# Reshaping an antibody against a DUF1902 protein

An aspartate on a helix of the target, held by both a salt bridge and hydrogen bonds, is the landmark of this site. The target is the DUF1902 domain-containing protein of Pseudohalocynthiibacter aestuariivivens, and the binder is an antibody Fv. Plausible as they may seem, all the structures and binding effects here are predictions, not measurements.

Target sequence: MKNRLINITATWDGKTGIWVATSTDVQGLAIEAERPEDLESKAETAIANLLGLSDAEALDVIIRFQWIA

Starting antibody: VH: QVQLVQSGSELKKPGASVRISCKASGYTSTKVSMNWVRQAPGQGLEWMGWIDPETGKPTYAQAFTGRFVFSLDTSVNTAYLQINSLEAGDTAVYYCARREGLFNREFAYWGQGTLVTVSS VL: QSALTQPPSASGSPGQSVTISCTGTSSDVEDLDFVSWYQQHPGSAPKLIIYEATKRPSGVPDRFSGSKSGNTASLTVSGLQAEDEADYYCSSLGSGYRFVFGGGTKLTVL

Here is the predicted structure of the unmutated complex.
Amino acid sequence: MKNRLINITATWDGKTGIWVATSTDVQGLAIEAERPEDLESKAETAIANLLGLSDAEALDVIIRFQWIA
Amino acid sequence: QVQLVQSGSELKKPGASVRISCKASGYTSTKVSMNWVRQAPGQGLEWMGWIDPETGKPTYAQAFTGRFVFSLDTSVNTAYLQINSLEAGDTAVYYCARREGLFNREFAYWGQGTLVTVSS
Amino acid sequence: QSALTQPPSASGSPGQSVTISCTGTSSDVEDLDFVSWYQQHPGSAPKLIIYEATKRPSGVPDRFSGSKSGNTASLTVSGLQAEDEADYYCSSLGSGYRFVFGGGTKLTVL
């Protein structure tokens, strides 16, 4: 199987109390959430939509989050 | 949270057909495939395949490429498994199962199972 | 056909630890970093207890732990309790987007 690695940078904004997800691997990704699990879910949905991935194609992708507080 | 509720048990004769339903509720992601898993009495779990909710395209494991038909009715969030020309060896519990998300490999959500008994 | 091999049985006494192995037997099985483990009691559906080799879903006790090394994933149940008596299955993604379950391990608590 060939896997495509997508790295997500999740940065805590202490002034607003939110996590912000961005990525150099996915143009247009900009997701915010108060909780990490919500950020992950929102980011993954956005990535699938931005890249036009089917369910099967998503299984070729590994998403890795780097959390920066 | 996703909940998967399956239709009730079935008692059938060889040669008949059966259709098992699996209704999803809760989380409403329309992209995550529905999987089917068989467990014969006293035996292990056997992945049967999945159906893609966007395209309606089924993928069958090699052992299930004949008499087994996956389908969907997206208007009621329900997946179906039809087994044609039932044989005694089809006696088993059939589960529907769904992954947590598009990028997950784990089956986080399972139906309660549907017992199909094929008996003369 | 299973590309994941588990021992057919395992046992331990209350309070002990038991480890169940899951070994990839096919070159087509995905990296075991994504193996998942399921617990199944008689008459019940399988329940996810470990995903991504080491992670526990909410509500799963921390006495269930997962690890991997090379071509083998392991489930360890520490502090064994009577309710841990169940069948345990590993699973991973195989080639062609086809999922695979191990053959299962019957855990007996003596």

Numbering runs sequentially along each chain. Antibody residues carry VH or VL, and unmarked residues are the target's. That aspartate is D55, gripped by VH S33 and VH R99. Each candidate is compared with the parent sequence, the best design so far.

## VH V32A and VL L93Q

We begin with V to A at VH position 32, which grazes D55, and L to Q at VL position 93, which rests against M1 and L59. Does the pair improve recognition of the target?

No, predicted recognition is about the same, and the parent sequence stays. The alanine still grazes D55, while the glutamine hydrogen-bonds to the L59 backbone, perhaps making up for the lost packing.

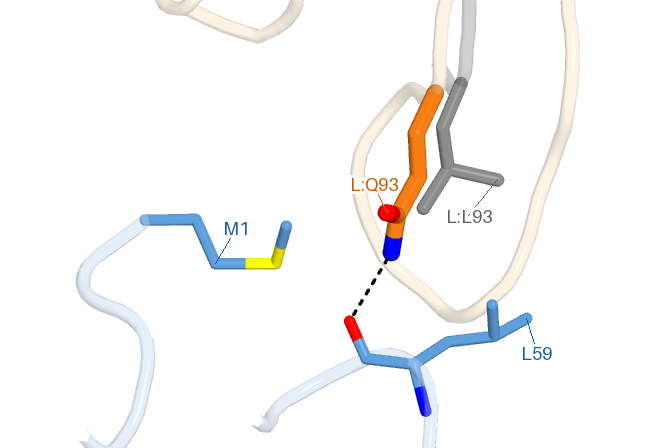
VL L93Q beside M1 and L59, with the old side chain gray, the new one orange and target residues blue. Only one of the repeated predictions is pictured each time, with dashes for its possible hydrogen bonds; some don't hold up in repeat predictions, and the text doesn't count them.

## VH F103L and VL F34W

VH F103, in CDR-H3, lies against E44, I47, A48, L53, A58, V61 and I63, while VL F34 touches I62. Is F to L at position 103, with F to W at position 34, deleterious?

Yes, severely so in the prediction. No reliable pose emerges. Leucine may underfill that mostly hydrophobic patch, or tryptophan may crowd its neighbours; this candidate cannot tell us which.

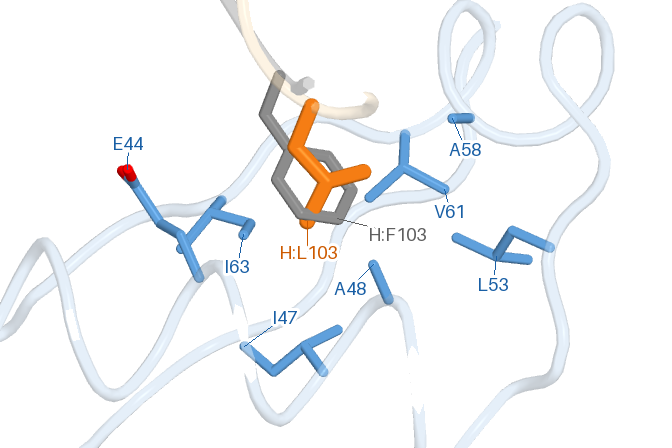
VH F103L with E44, I47, A48, L53, A58, V61 and I63.

## VH L102M and VL D31L

Take L to M at VH position 102, which touches D55, and D to L at VL position 31, which has no steady contact. Would this candidate bind more weakly or more strongly?

More strongly, by prediction, and it becomes the parent sequence. Methionine reaches A48, S54 and A58 as well as D55, while the new leucine just brushes M1. A longer, flexible side chain plausibly fits the surface better, though neither substitution is tested alone.

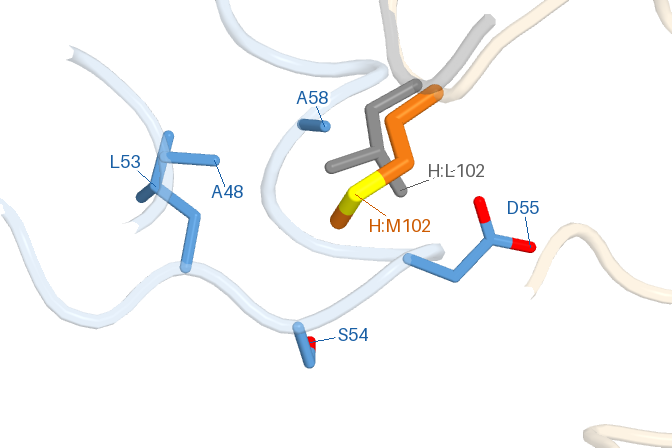
VH L102M with A48, L53, S54, D55 and A58.

## VH R105A

VH R105 leans on L59 and hydrogen-bonds to the backbone of L59 and V61. Would R to A at position 105 hurt binding?

Yes, it is predicted to hurt. Alanine makes no lasting contact, and VH M102 loses touch with S54. The likely cost is giving up the arginine's interactions for nothing in return.

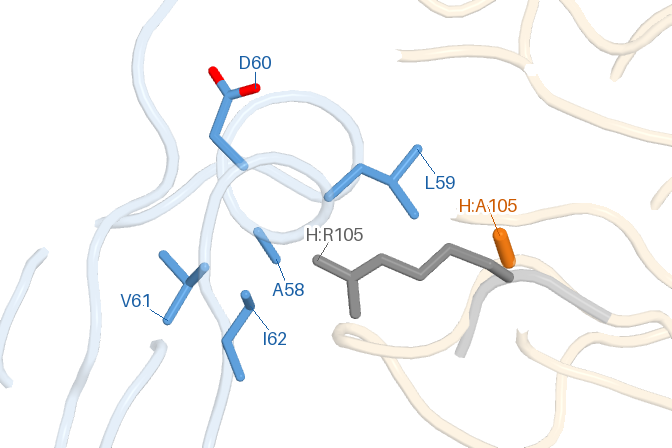
VH R105A with A58, L59, D60, V61 and I62.

## VH F103D

Suppose someone claims that F to D at VH position 103, on the patch around I47, V61 and I63, makes a better binder. Do you agree?

The prediction disagrees: binding is far worse, with no dependable pose. This substitution stands alone, so position 103 clearly matters. Burying a small charged group among hydrophobic residues, near acidic E44, is probably costly.

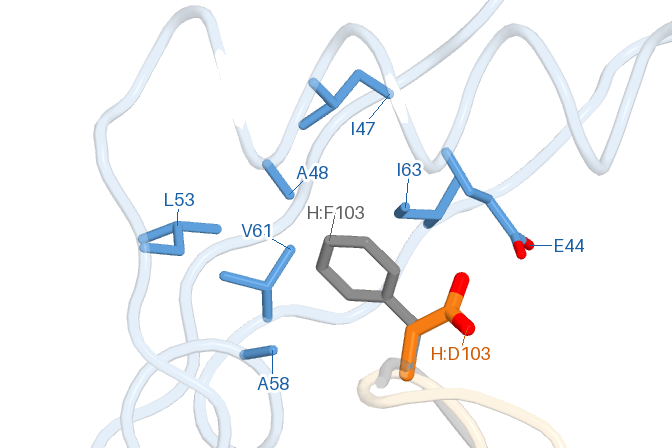
VH F103D, laid onto the earlier design's pose, with E44, I47, A48, L53, A58, V61 and I63.

## VH R99G

VH R99 forms the salt bridge with D55 and touches L59. Can you tell whether R to G at position 99 makes a weaker binder?

It makes a far weaker one, as computed, and the complex cannot be placed with confidence. Glycine leaves D55 without its charged partner and may also loosen the base of CDR-H3.

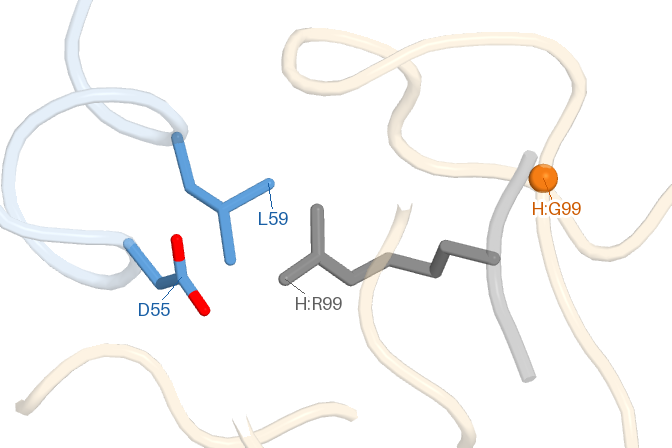
VH R99G with D55 and L59.

## VH F103S and VH R105N

Now combine F to S at VH position 103, on the hydrophobic patch, with R to N at VH position 105, which holds the backbone of L59 and V61. Does recognition improve?

No, predicted recognition worsens greatly, and no trustworthy pose is found. Losing the aromatic ring could suffice to explain this, so we learn little about the asparagine.

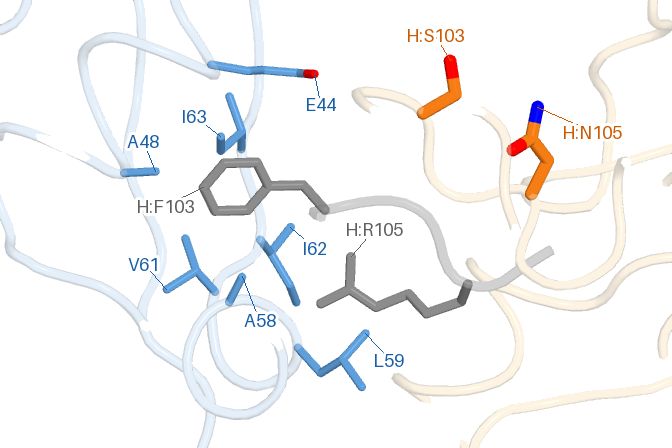
VH F103S and R105N, laid onto the earlier design's pose, with E44, A48, A58, L59, V61, I62 and I63.

## VH R105D

R to D at VH position 105 reverses the charge of the side chain that bonds to L59 and V61. Is that deleterious?

No, it is predicted to be advantageous, and this is the new parent sequence. Aspartate forms a salt bridge with K2, and VL F34 now touches K2 as well. Unlike alanine, it seems to replace the lost bonds with something better, a complementary charge pair.

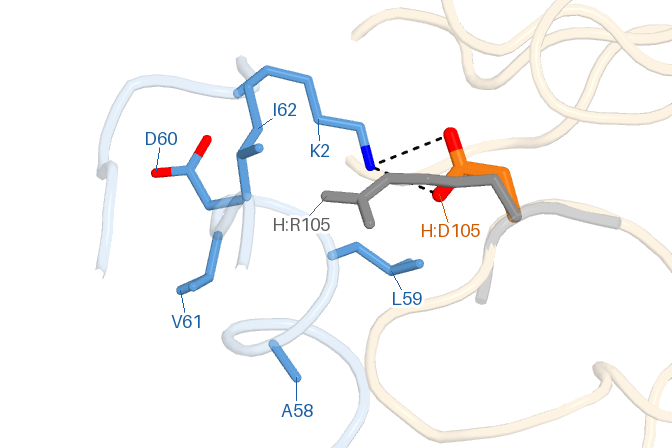
VH R105D with K2, A58, L59, D60, V61 and I62.

## VH N104G and VL S95P

Consider N to G at VH position 104, which skims L59, and S to P at VL position 95, which skims M1. Is the result weaker or stronger?

Weaker, the prediction says. Both positions keep their faint contacts, yet VH W50 and VL F99 lose their packing against L59. Glycine and proline alter backbone flexibility, so either may shift the loops.

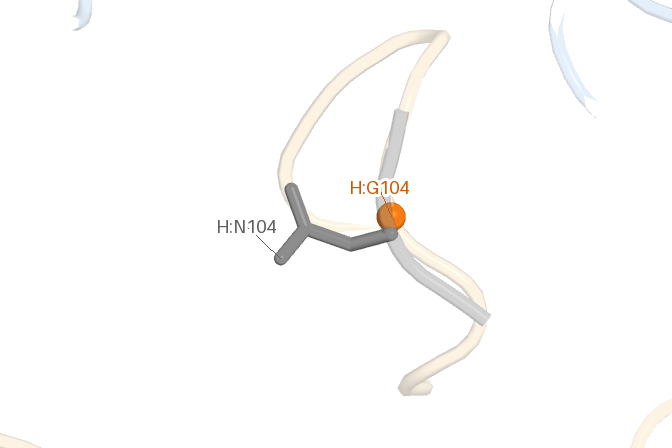
VH N104G, with no target residue close enough to be drawn.

## VH N104A and VH D105Y

Would N to A at VH position 104, at the edge of L59, and D to Y at VH position 105, the partner of K2, hurt binding?

Yes, the modelled binding suffers. Alanine still skims L59. Tyrosine lies against K2 and L59 and bonds to the L59 backbone, and VH F103 gains a backbone hydrogen bond to K2. But the salt bridge is gone, and VL L93 and VL Y97 leave M1. The new contacts apparently fail to repay those losses.

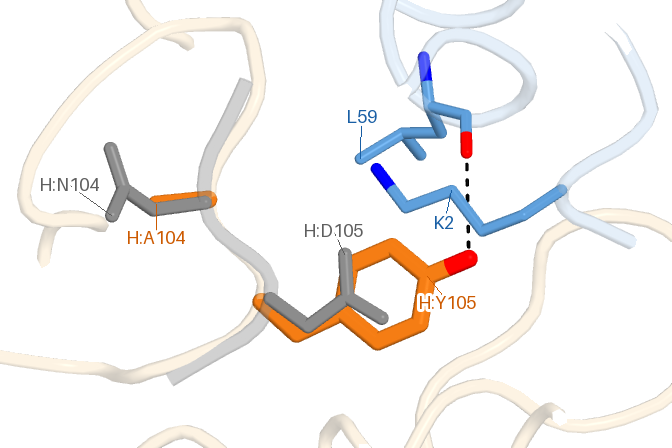
VH D105Y and N104A with K2 and L59.

## VH W50M and VH M102R

VH W50 covers A56 and L59, and VH M102 spans A48, S54, D55 and A58. Would you agree that W to M at position 50, with M to R at position 102, gives a better binder?

The prediction says it binds worse. VH M50 hardly reaches L59, and VL L93 loses M1. The arginine keeps A48 and bonds to the L53 backbone but gives up the rest. Reduced packing at either position could be responsible.

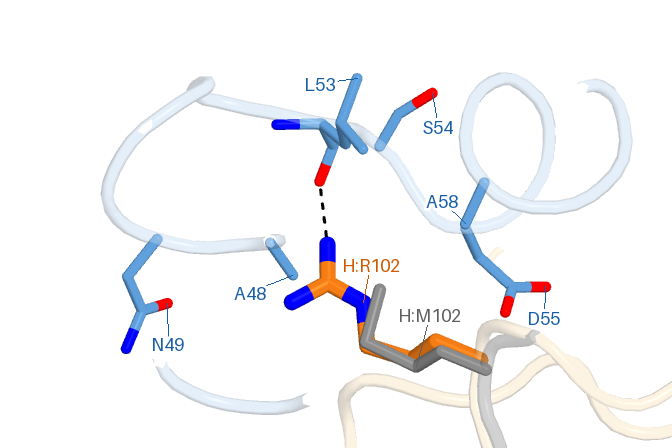
VH M102R with A48, N49, L53, S54, D55 and A58.

## VH N104I and VL L93V

Next come N to I at VH position 104, barely in reach of L59, and L to V at VL position 93, which meets M1 and L59. Might these weaken the binder?

Yes, it is expected to be much weaker. Isoleucine adds no real contact, valine has no steady hold on the target, and VL Y97 loses M1. Valine may be too short, or the branched isoleucine may strain CDR-H3.

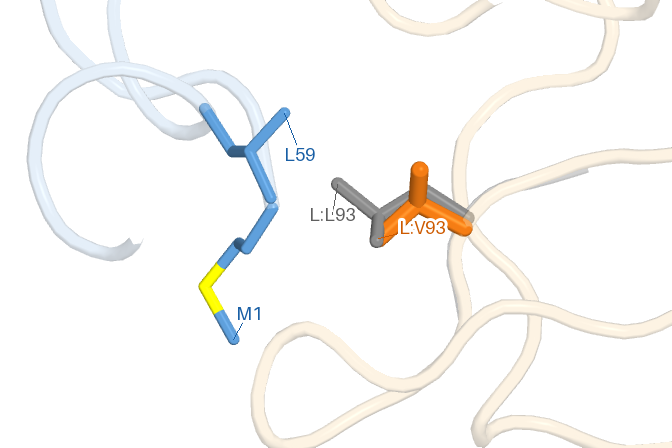
VL L93V with M1 and L59.

## VH D105S and VL S95L

Does D to S at VH position 105, which pairs with K2, together with S to L at VL position 95, which grazes M1, improve recognition?

No, computed recognition falls sharply. Serine only brushes L59, and leucine still only grazes M1. The missing salt bridge is the visible loss, although the leucine may share the blame.

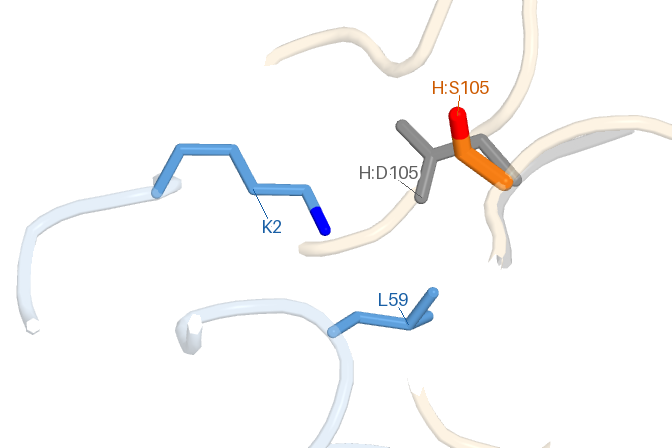
VH D105S with K2 and L59.

## VH F103M and VL L93Y

Is F to M at VH position 103, on the hydrophobic patch, deleterious alongside L to Y at VL position 93, which touches M1 and L59?

Yes, the predicted damage is large, and no credible pose results. Methionine is hydrophobic but lacks a broad, flat ring, and tyrosine may be too bulky. Either could account for it.

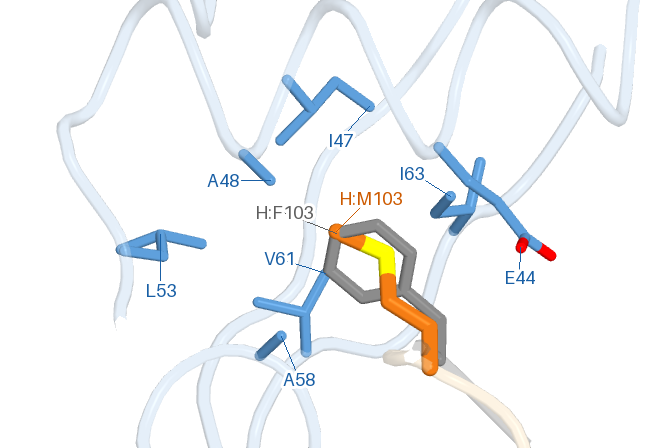
VH F103M with E44, I47, A48, L53, A58, V61 and I63.

## VL G94T and VL Y97R

Take G to T at VL position 94, which grazes M1, and Y to R at VL position 97, which lies against M1, A56, L59 and D60. Will binding be weaker or stronger?

Stronger, in the prediction, and both substitutions enter the parent sequence. Arginine forms a salt bridge with D60, bonds to the A56 backbone and rests against A56 and E57. Threonine makes no steady contact, VH F103 loses I47, and VL L93 loses M1. A positive charge on this acidic stretch plausibly outweighs those losses, though threonine could help indirectly.

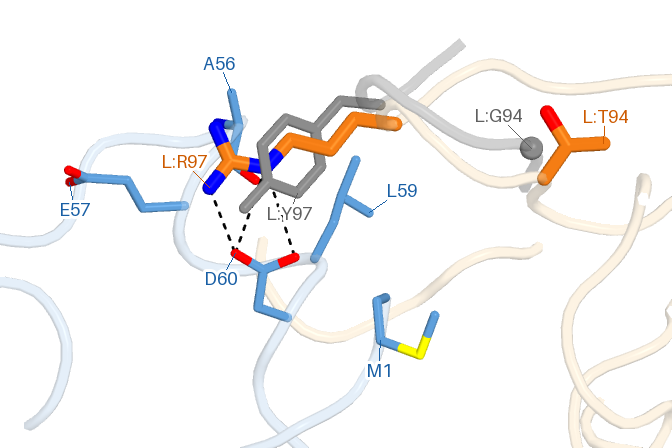
VL Y97R and G94T with M1, A56, E57, L59 and D60.

## VL F34V and VL L93F

VL F34 touches K2 and I62, and VL L93 touches L59. Would F to V at position 34, with L to F at position 93, hurt?

Yes, it is predicted to hurt badly. Valine loses I62 and scarcely reaches K2, while the new phenylalanine meets K2 instead of L59. Both hydrophobic contacts are forfeited, which probably explains the drop.

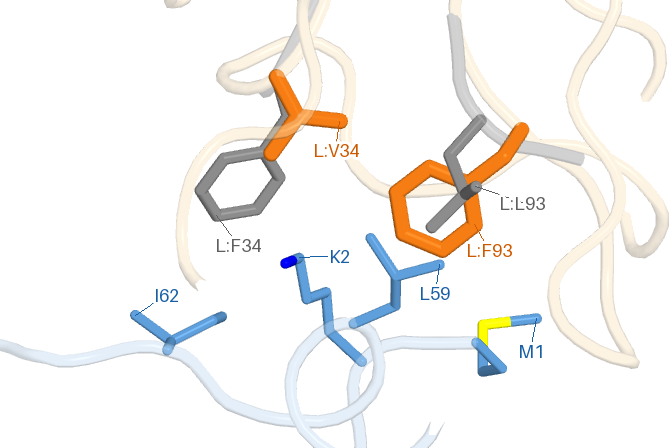
VL L93F and F34V with M1, K2, L59 and I62.

## What the target asks of a binder

The best design carries VH L102M and R105D with VL D31L, G94T and Y97R. It is predicted to bind far better than the start, with a confidently modelled interface.

Final antibody: VH: QVQLVQSGSELKKPGASVRISCKASGYTSTKVSMNWVRQAPGQGLEWMGWIDPETGKPTYAQAFTGRFVFSLDTSVNTAYLQINSLEAGDTAVYYCARREGMFNDEFAYWGQGTLVTVSS VL: QSALTQPPSASGSPGQSVTISCTGTSSDVELLDFVSWYQQHPGSAPKLIIYEATKRPSGVPDRFSGSKSGNTASLTVSGLQAEDEADYYCSSLTSGRRFVFGGGTKLTVL

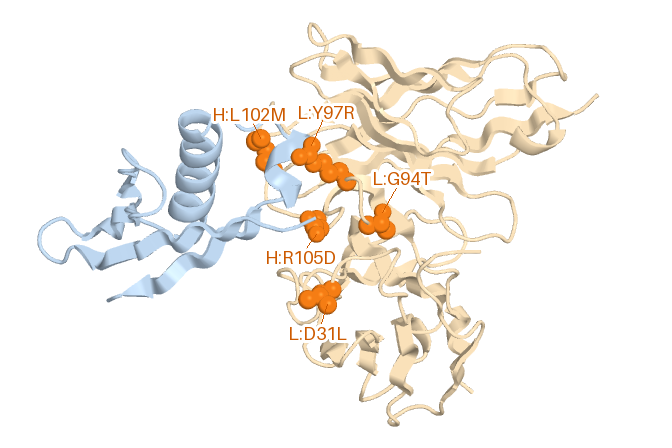
The whole final complex, with the target pale blue, the binder pale orange and side chains that differ from the start as orange spheres.

The predictions favor an aromatic anchor and matched charges. Phenylalanine at VH 103 covers the patch of A48, L53, A58, V61 and I63. Arginine at VH 99 pairs with D55, supported by VH S33, and aspartate at VH 105 pairs with K2. Arginine at VL 97, facing D60, and methionine at VH 102 also look favorable, though each arrives with a second substitution.

Around these, the models favor keeping VH W50, VL L93 and VL F99 against L59, and VL F34 against K2 and I62. They argue against replacing the anchor or stripping away the salt bridges. With less certainty, since the evidence comes from paired substitutions, they also discourage valine or aromatic residues at VL 93 and changes at VH 104 or VL 95, which hardly touch the target but may shape the loops that do.